Fitting a nanobody to a TusA family sulfurtransferase

How can a binder cover a nonpolar patch while also satisfying the charged groups around it? That is the problem posed by this site on a TusA family sulfurtransferase from Thiomicrorhabdus, where a cysteine and a proline in a loop adjoin helices bearing hydrophobic side chains, several lysines and an aspartate. Burying nonpolar surface is generally favorable, but taking water away from a charge is costly unless a partner replaces it.

The target sequence is: MQTLDFSGLACPMPVIKLKKFLAESPDVIQPFLVVLTDKGGLKDIPAFCKQKELSCELKQTEPCLVFQIQRAVHGIE

The starting nanobody is: QVQLVETGGGSVQAGDSLTLSCAASERISSDFALGWYRQVPGKEREPVAALILISGTANYADSVEGRFTISRDNAKNTMYLRMSSLKPEDTAVYYCAAWDLDDVDDDYAYWGQGTQVTVSS

Folding the sequences together gives this model.
């Protein structure tokens, strides 16, 4: 499972870099992890994922935030 | 293209309050992130506050949490940084920034030109 490490990045950079990864990797359909230390990520990452129709599962809050993310639509019907 | 203009900087004494404004030349939609950064000469810009419009969540650097408040006025197309209990270490050039979260090309921010805040002890 691929992991994106955004530790040490301040808001809004984790959301910006997640957006950039998704735009650069349209073919990634497997779940991936996002790691971050910014406390605002608890609200920001799920809100972004909801807007982009991504599944988003909080896996860990300490010592850092970890989200498992996957494109909710794996194909067209 | 969005242009950002900061105003409201100046010289104040420690313990004073100051509010910075950032006016945008075009409407900022809910698909944007907004932020304030600051830079001391010889150092890199550091984040101060950010507002993710879609979540409505404001986030702050530890050094300013509890003292600074970021907000936005949609009708005036303007973002604010209300700074209270100012300290000499808050002295810096303050920049506002905006990111288009739907832009697929890259992670460019729109940046203002900066406004100086000087806090004397």
């Amino acid at each position: 499972m691929q992991t994106l490490d955004f530790s040490g990045l301040a808001c809004p950079m984790p959301v910006i870099k997640l957006k950039k990864f998704l735009a650069e990797s349209p073919d990634v359909i497997q779940p991936f992890l996002v790691v971050l230390t910014d406390k605002g990520g608890l609200k920001d990452i799920p809100a972004f994922c909801k807007q982009k129709e991504l599944s988003c599962e909080l896996k860990q809050t300490e010592p850092c935030l970890v989200f498992q993310i996957q494109r909710a639509v794996h194909g067209i019907e | 293209q969005v242009q950002l203009v900061e105003t409201g900087g100046g010289s104040v004494q420690a313990g004073d309050s100051l509010t910075l404004s950032c006016a945008a030349s075009e409407r900022i939609s809910s698909d944007f992130a907004l932020g304030w950064y600051r830079q001391v000469p010889g150092k890199e810009r550091e984040p101060v506050a950010a507002l993710i419009l879609i979540s409505g969540t404001a986030n702050y650097a530890d050094s300013v949490e509890g003292r600074f408040t970021i907000s936005r006025d949609n009708a005036k197309n303007t973002m604010y940084l209300r700074m209270s209990s100012l300290k000499p270490e808050d002295t810096a050039v303050y920049y506002c920034a905006a990111w288009d979260l739907d832009d697929v090309d890259d992670d460019y921010a729109y940046w203002g030109q900066g406004t100086q805040v000087t806090v004397s002890s």

Every structure and change in binding described here is computed rather than measured. Residues are numbered sequentially along each chain, without an antibody numbering scheme. Each candidate is made from and compared with the parent, meaning the best design so far.

What happens with N59Q+V104E, in CDR2 and CDR3 respectively? Predicted binding is improved, and this candidate becomes the parent. Gln59 keeps the contact that Asn59 makes with the target's Cys11 and, being one methylene longer, also reaches its Gly40. Val104 only grazes the target's Ala23, and Glu104 has no lasting partner. Either the longer reach or a more water-compatible side chain at 104 could be responsible.

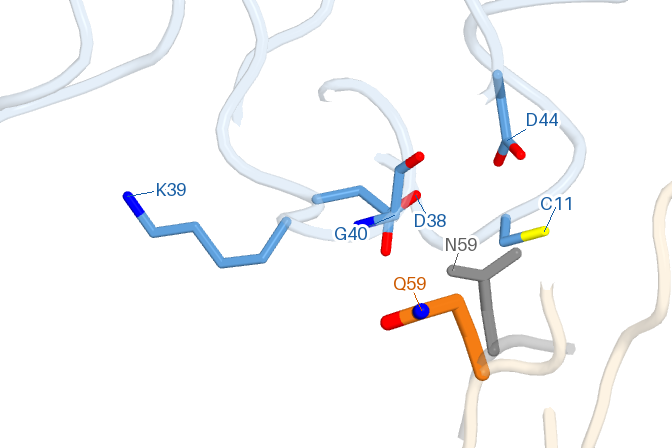
N59Q is shown near the target's Cys11 and Gly40, with the old side chain gray, the new one orange and target residues blue. Dashes in these pictures mark polar contacts in a single prediction; the text counts only contacts that most of the models share.

How does D102Y in CDR3 affect the complex? Predicted affinity is essentially unchanged, so the parent stays. Asp102 forms a salt bridge with the target's Lys52, whereas Tyr102 lies against the target's Gln51 and makes a backbone hydrogen bond with that lysine. The new contacts may roughly repay the lost charge pair.

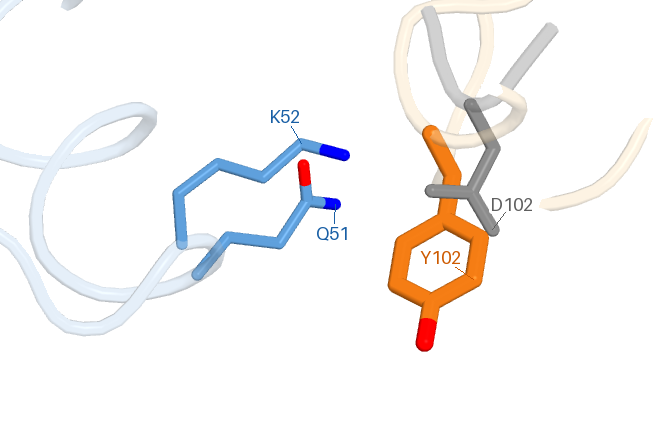
D102Y is shown with the target's Gln51 and Lys52.

What does removing one carbon through I52V do in CDR2? It is predicted to stabilize the complex and is carried forward. Ile52 touches the target's Cys11, Pro12, Val15 and Asp44, of which valine keeps only Pro12 and Asp44. Elsewhere, the binder's Asp107 gains contact with the target's Lys20. The smaller residue may let the surfaces settle together more comfortably, even though it touches fewer neighbors.

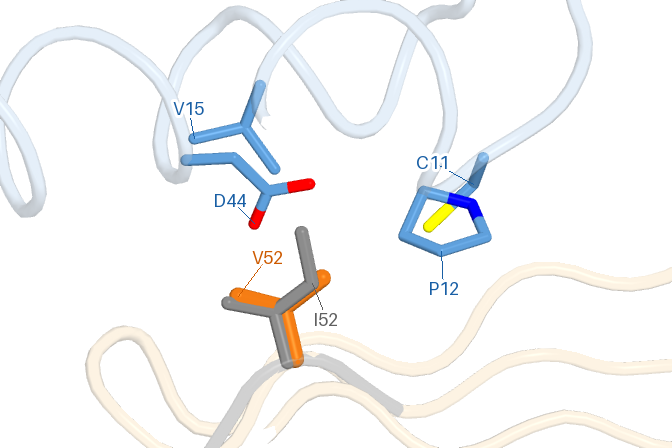
I52V is shown with the target's Cys11, Pro12, Val15 and Asp44.

How does S55Y+D107E fare? Predicted binding is sharply reduced, and the parent is kept. In the parent, Ser55 rests against the target's Lys43 and Asp44, hydrogen bonding to the latter, while Asp107 forms salt bridges with the target's Lys17 and Lys20. The candidate cannot be placed reliably, so its contacts are unknown. Tyrosine may be too bulky for the serine's niche, but its effect is not isolated.

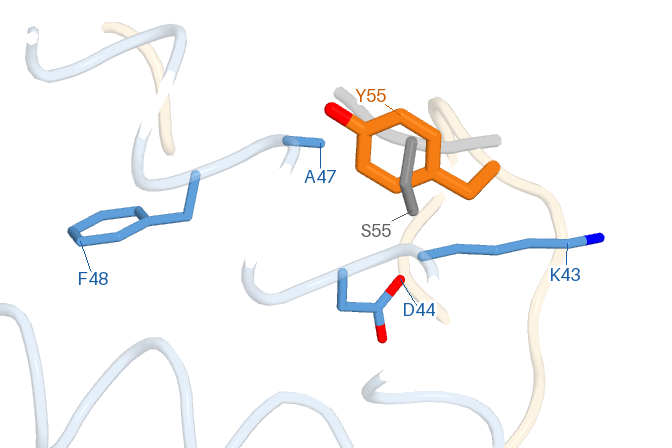
S55Y is shown with the target's Lys43, Asp44, Ala47 and Phe48.

Does lengthening an acidic side chain through D102E matter? Predicted binding stays about level, and the substitution is not adopted. Glutamate makes the same salt bridge to the target's Lys52 as aspartate. Together with the tyrosine result, this suggests a position tolerant of different sizes and of losing its charge.

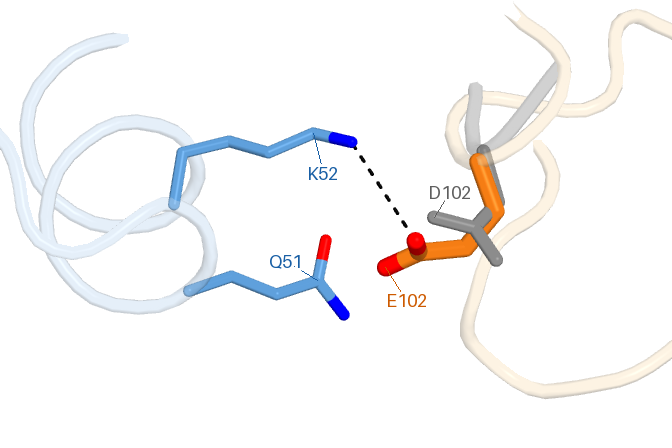
D102E is shown beside the target's Gln51 and Lys52.

What follows from I54V in CDR2? Predicted affinity is lower, so Ile54 stays. Isoleucine lies against the target's helical Ala47 and Phe48, while valine meets Ala47 and Gln51 on that helix. The binder's Leu101 picks up contact with the target's Phe48, but apparently this does not replace the isoleucine's nonpolar contact with the ring.

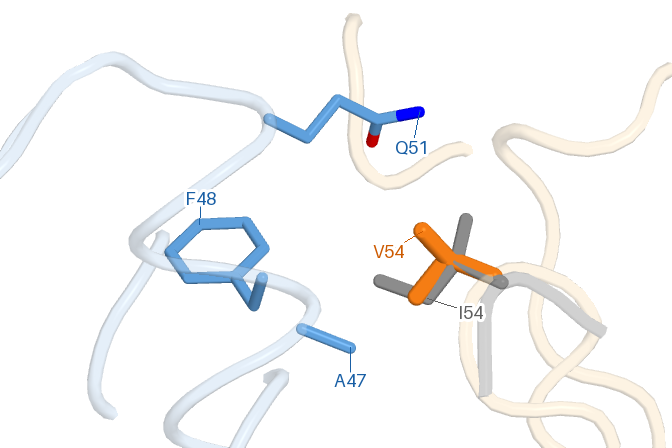
I54V is shown with the target's Ala47, Phe48 and Gln51.

What is the effect of Q59D+L101I? The pair is predicted to destabilize the complex greatly and is dropped. Asp59 still touches the target's Cys11, but loses its Gly40 and brings a negative charge close to its Asp38. In CDR3, Leu101 contacts the target's Val15 and Ile16; isoleucine keeps only the latter and adds a backbone hydrogen bond with the target's Lys19. Charge repulsion and poorer hydrophobic coverage may both contribute.

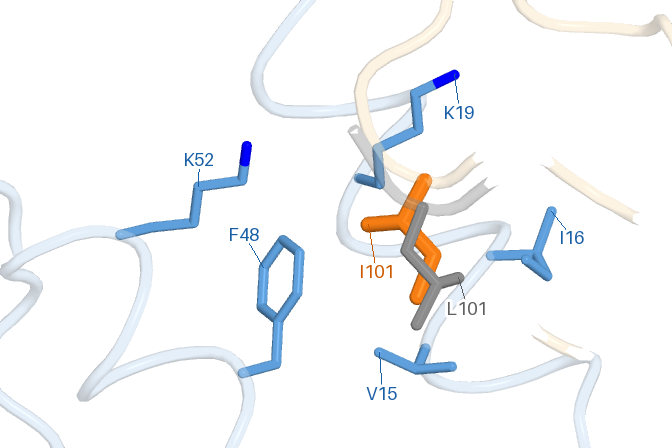
L101I is shown with the target's Val15, Ile16 and Lys19.

How do two CDR2 substitutions, T57S+Q59N, compare with the parent? Predicted binding is reduced, and the parent stands. Thr57 touches the target's Gly40 and hydrogen bonds to its Asp44, whereas serine only skims that area. Asn59 retains the target's Cys11 but falls short of its Gly40. Both substitutions loosen contact with the same helix, so their shares cannot be separated.

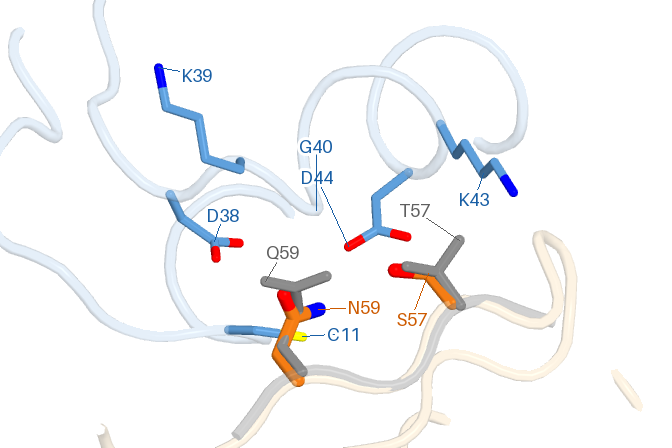
T57S+Q59N is shown with the target's Cys11, Gly40, Lys43 and Asp44.

What happens when D107S removes a charge from CDR3? Predicted affinity is about the same, and Asp107 is retained. Its salt bridges to the target's Lys17 and Lys20 disappear, and serine finds no regular partner. Such charge pairs may gain little over leaving both sides hydrated.

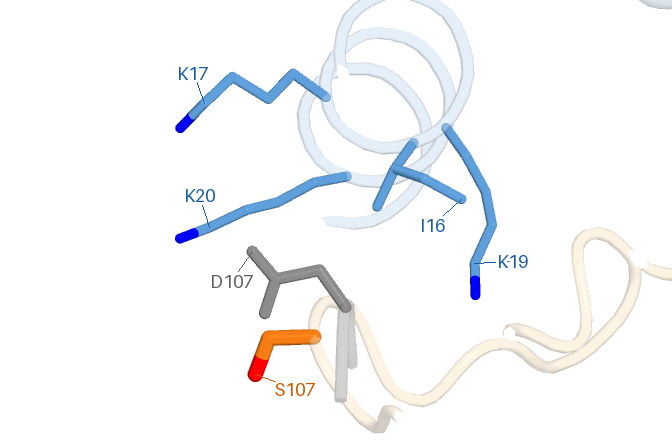
D107S is shown with the target's Lys17, Lys19 and Lys20.

What does D100E do in the same loop? It lowers predicted affinity and is set aside. Asp100 makes a backbone hydrogen bond with the target's Lys19, which Glu100 merely brushes. The binder's Trp99 also loses the target's Met13, and the binder's Leu101 loses the target's Val15 and Ile16. The aspartate may help hold the loop in a shape that presents these hydrophobic neighbors.

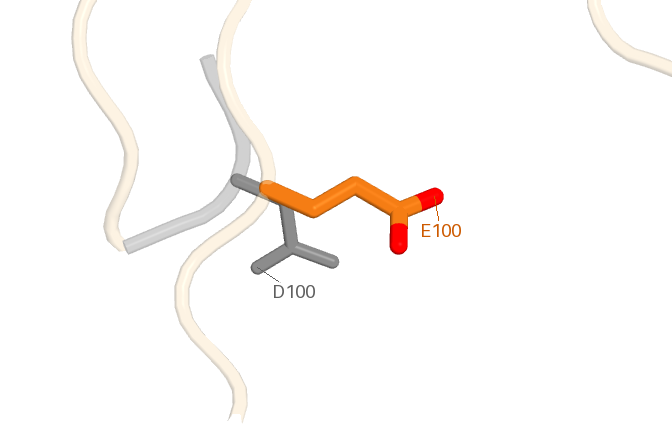
D100E is shown with no target residue near enough to be drawn.

How does the complex respond to A33L in CDR1? Predicted binding is much reduced, so alanine remains. Ala33 touches the target's Pro12, and leucine extends to its Val15 and Ile16 as well. However, the binder's Val52, Trp99 and Leu101 lose the target's Pro12, Met13 and Ile16, respectively. Leu101 gains the target's Phe48, while the binder's Asp106 meets the target's Lys20 but also nears its like-charged Glu24. The extra bulk appears to displace the surrounding interface.

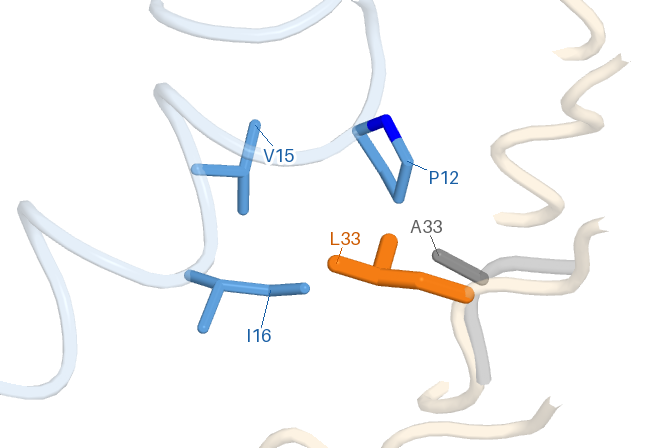
A33L is shown with the target's Pro12, Val15 and Ile16.

Does D106S in CDR3 make a difference? Predicted binding is effectively unchanged, and the parent stays. Both residues make a backbone hydrogen bond with the target's Lys19, which plausibly explains why the side chain can be exchanged.

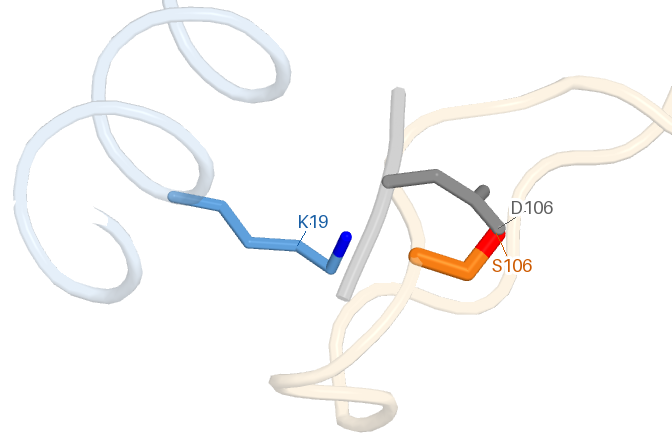
D106S is shown beside the target's Lys19.

What comes of T57S+Y108E? Predicted affinity is higher, and both substitutions pass into the new parent. Ser57 gives up threonine's hydrogen bond to the target's Asp44 and only grazes that residue and the target's Gly40. In CDR3, neither Tyr108 nor Glu108 makes persistent contact with the target. The contacts do not explain this gain.

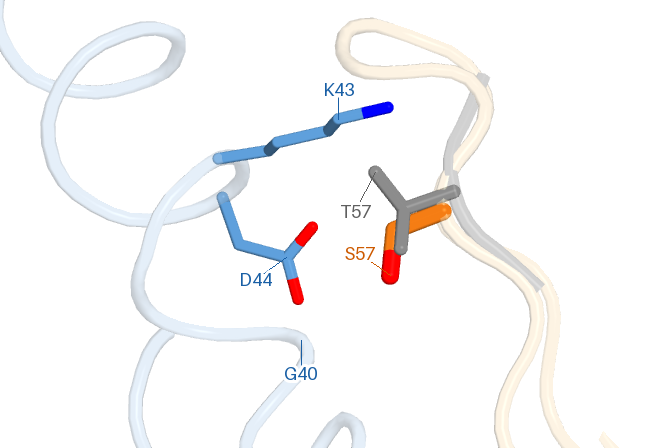
T57S is shown with the target's Gly40, Lys43 and Asp44.

How does W99V+D107L fare in CDR3? Predicted binding falls steeply, and the pair is discarded. The parent's Trp99 spans the target's Pro12, Met13 and Ile16, and its Asp107 pairs with the target's Lys20. No dependable arrangement emerges for the candidate. Since serine is tolerated at 107, losing the broad indole ring is the likelier cause, although leucine could carry its own cost.

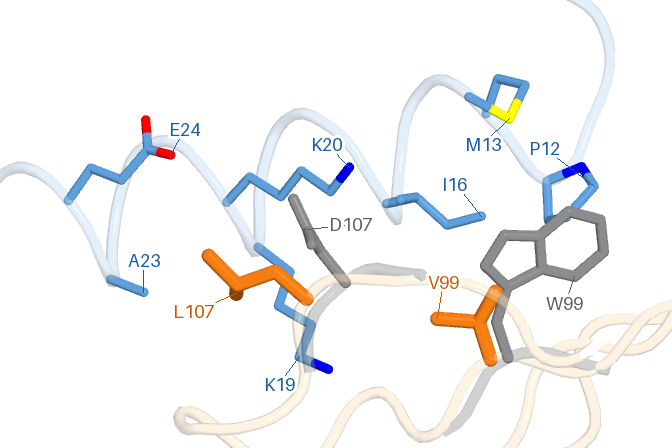
W99V+D107L is shown with the target's Pro12, Met13, Ile16 and Lys20.

What is the result of V52M+Q59N? It is predicted to destabilize the complex severely, and the parent is kept. Methionine adds the target's Cys11 and Val15 to valine's partners, but the binder's Ser55 no longer sits snugly against the target's Asp44. Asn59 again loses the target's Gly40. Crowding at 52 may compound the shorter reach at 59.

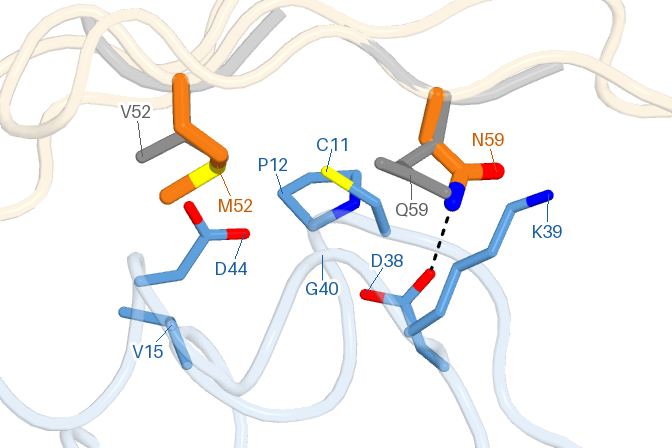
V52M+Q59N is shown with the target's Cys11, Pro12, Val15, Gly40 and Asp44.

What about an aromatic residue there, in V52F+Q59N? Predicted affinity is far lower, and neither substitution is kept. Phe52 leaves the target's Pro12 for its Val15 and Phe48, while Asn59 loses the target's Gly40. The binder's Ile54 shifts from Phe48 to Gln51 on the target, and the binder's Ser55 loses its close fit with the target's Asp44, although Ser57 of the binder gains a hydrogen bond there. The ring seems to push its CDR2 neighbors out of place.

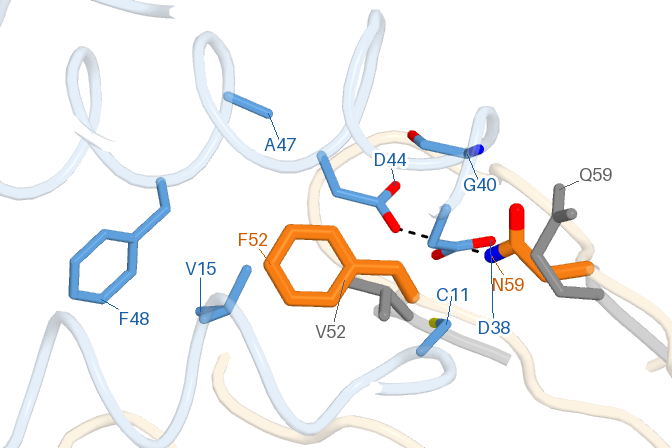
V52F+Q59N is shown with the target's Val15, Gly40, Asp44 and Phe48.

What happens when V52I+E104V restores two starting residues? Predicted binding is greatly reduced, so the parent stands. Ile52 adds contact with the target's Cys11, Val104 settles on the target's Ala23, which glutamate only brushes, and the binder's Ser57 gains a hydrogen bond to the target's Asp44. The direction agrees with the earlier preference for Val52, but these added contacts do not account for so large a loss.

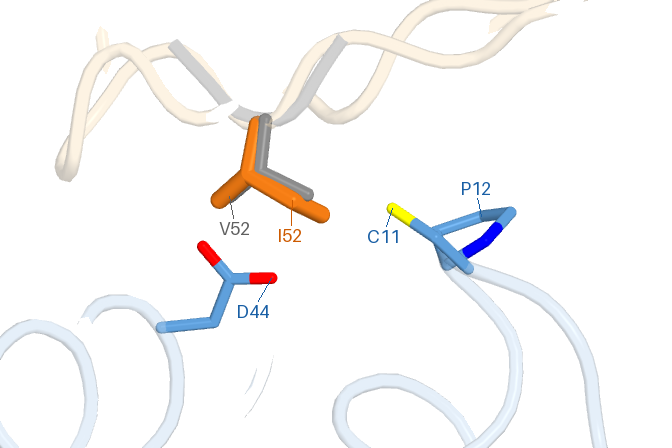
V52I is shown with the target's Cys11, Pro12 and Asp44.

How does S55P+L101V affect the complex? Predicted affinity drops sharply, and the candidate, which has no trustworthy modelled placement, is rejected. Proline lacks the hydroxyl that Ser55 can offer the target's Asp44, and it restricts the backbone. Valine may be too short to cover the target's Val15 and Ile16 as Leu101 does. Either could be responsible.

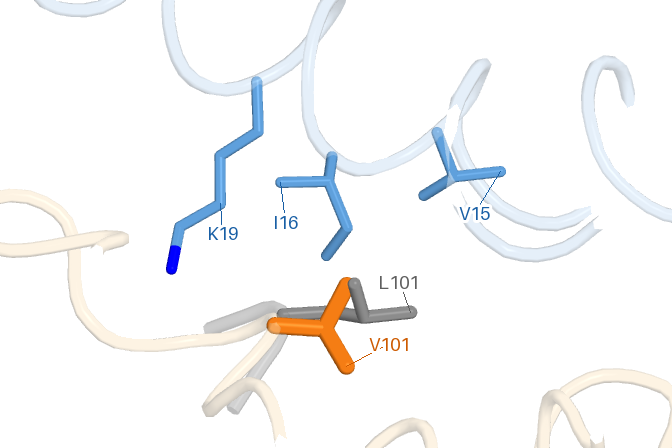
L101V is shown with the target's Val15, Ile16 and Lys19.

What does V52Y+W99F do? It is predicted to destabilize the complex strongly and is not carried forward. In the parent, Val52 and Trp99 both meet the target's Pro12, but the candidate's position is too uncertain to assign contacts. Tyrosine may overfill the space at 52, while phenylalanine may cover less of the nonpolar patch than tryptophan.

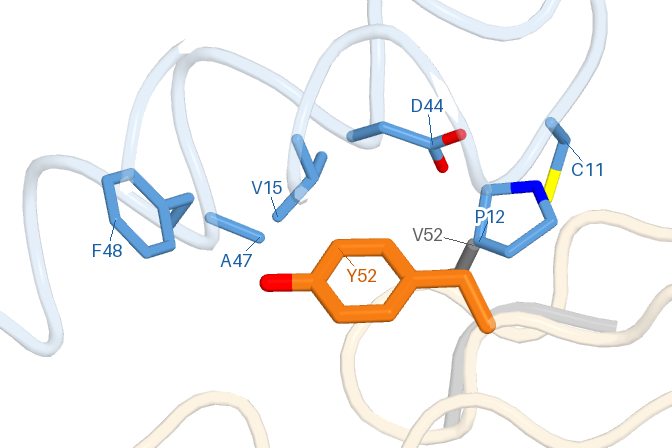
V52Y is shown with the target's Pro12, Val15, Asp44 and Phe48.

The best design overall carries I52V+T57S+N59Q+V104E+Y108E. Its predicted binding is greatly improved over the start, and its interface is modelled with confidence.

Its sequence is: QVQLVETGGGSVQAGDSLTLSCAASERISSDFALGWYRQVPGKEREPVAALVLISGSAQYADSVEGRFTISRDNAKNTMYLRMSSLKPEDTAVYYCAAWDLDDEDDDEAYWGQGTQVTVSS

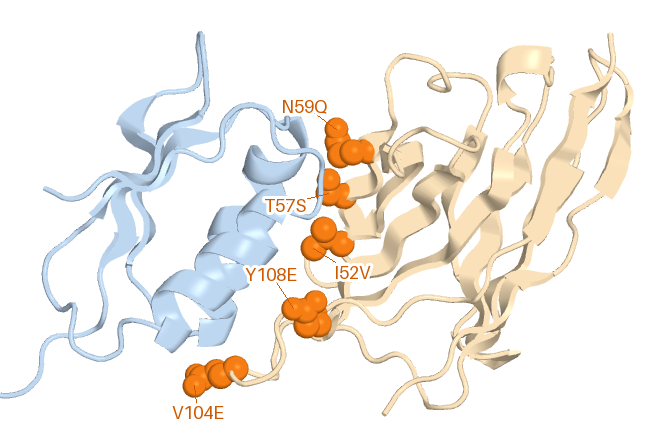
The whole final complex is shown with the target pale blue, the binder pale orange and the side chains that differ from the start as orange spheres.

What, then, does this target want from a binder? The predictions favor closely sized nonpolar side chains. Around the target's Pro12, they favor a small Ala33, a compact Val52 and a broad Trp99 on the binder. Leu101 covers the target's Val15 and Ile16, and Ile54 reaches its Phe48. Among the binder's polar residues, they favor a small hydrogen bond donor at 55 for the target's Asp44, a neutral glutamine at 59 reaching its Cys11 and Gly40, and aspartate at 100 beside its Lys19. The preferences at 55, 59, 99 and 101 rest on paired substitutions and are less certain, as are the individual merits of the binder's Ser57, Glu104 and Glu108.

Binder positions 102, 106 and 107 tolerate the single substitutions tried, even where a salt bridge is lost. The predictions argue against added bulk at 33 or 52, a shorter side chain at 54 and a longer one at 100. They probably also disfavor tyrosine or proline at 55, smaller residues at 99 or 101, and a negative charge at 59 near the target's Asp38.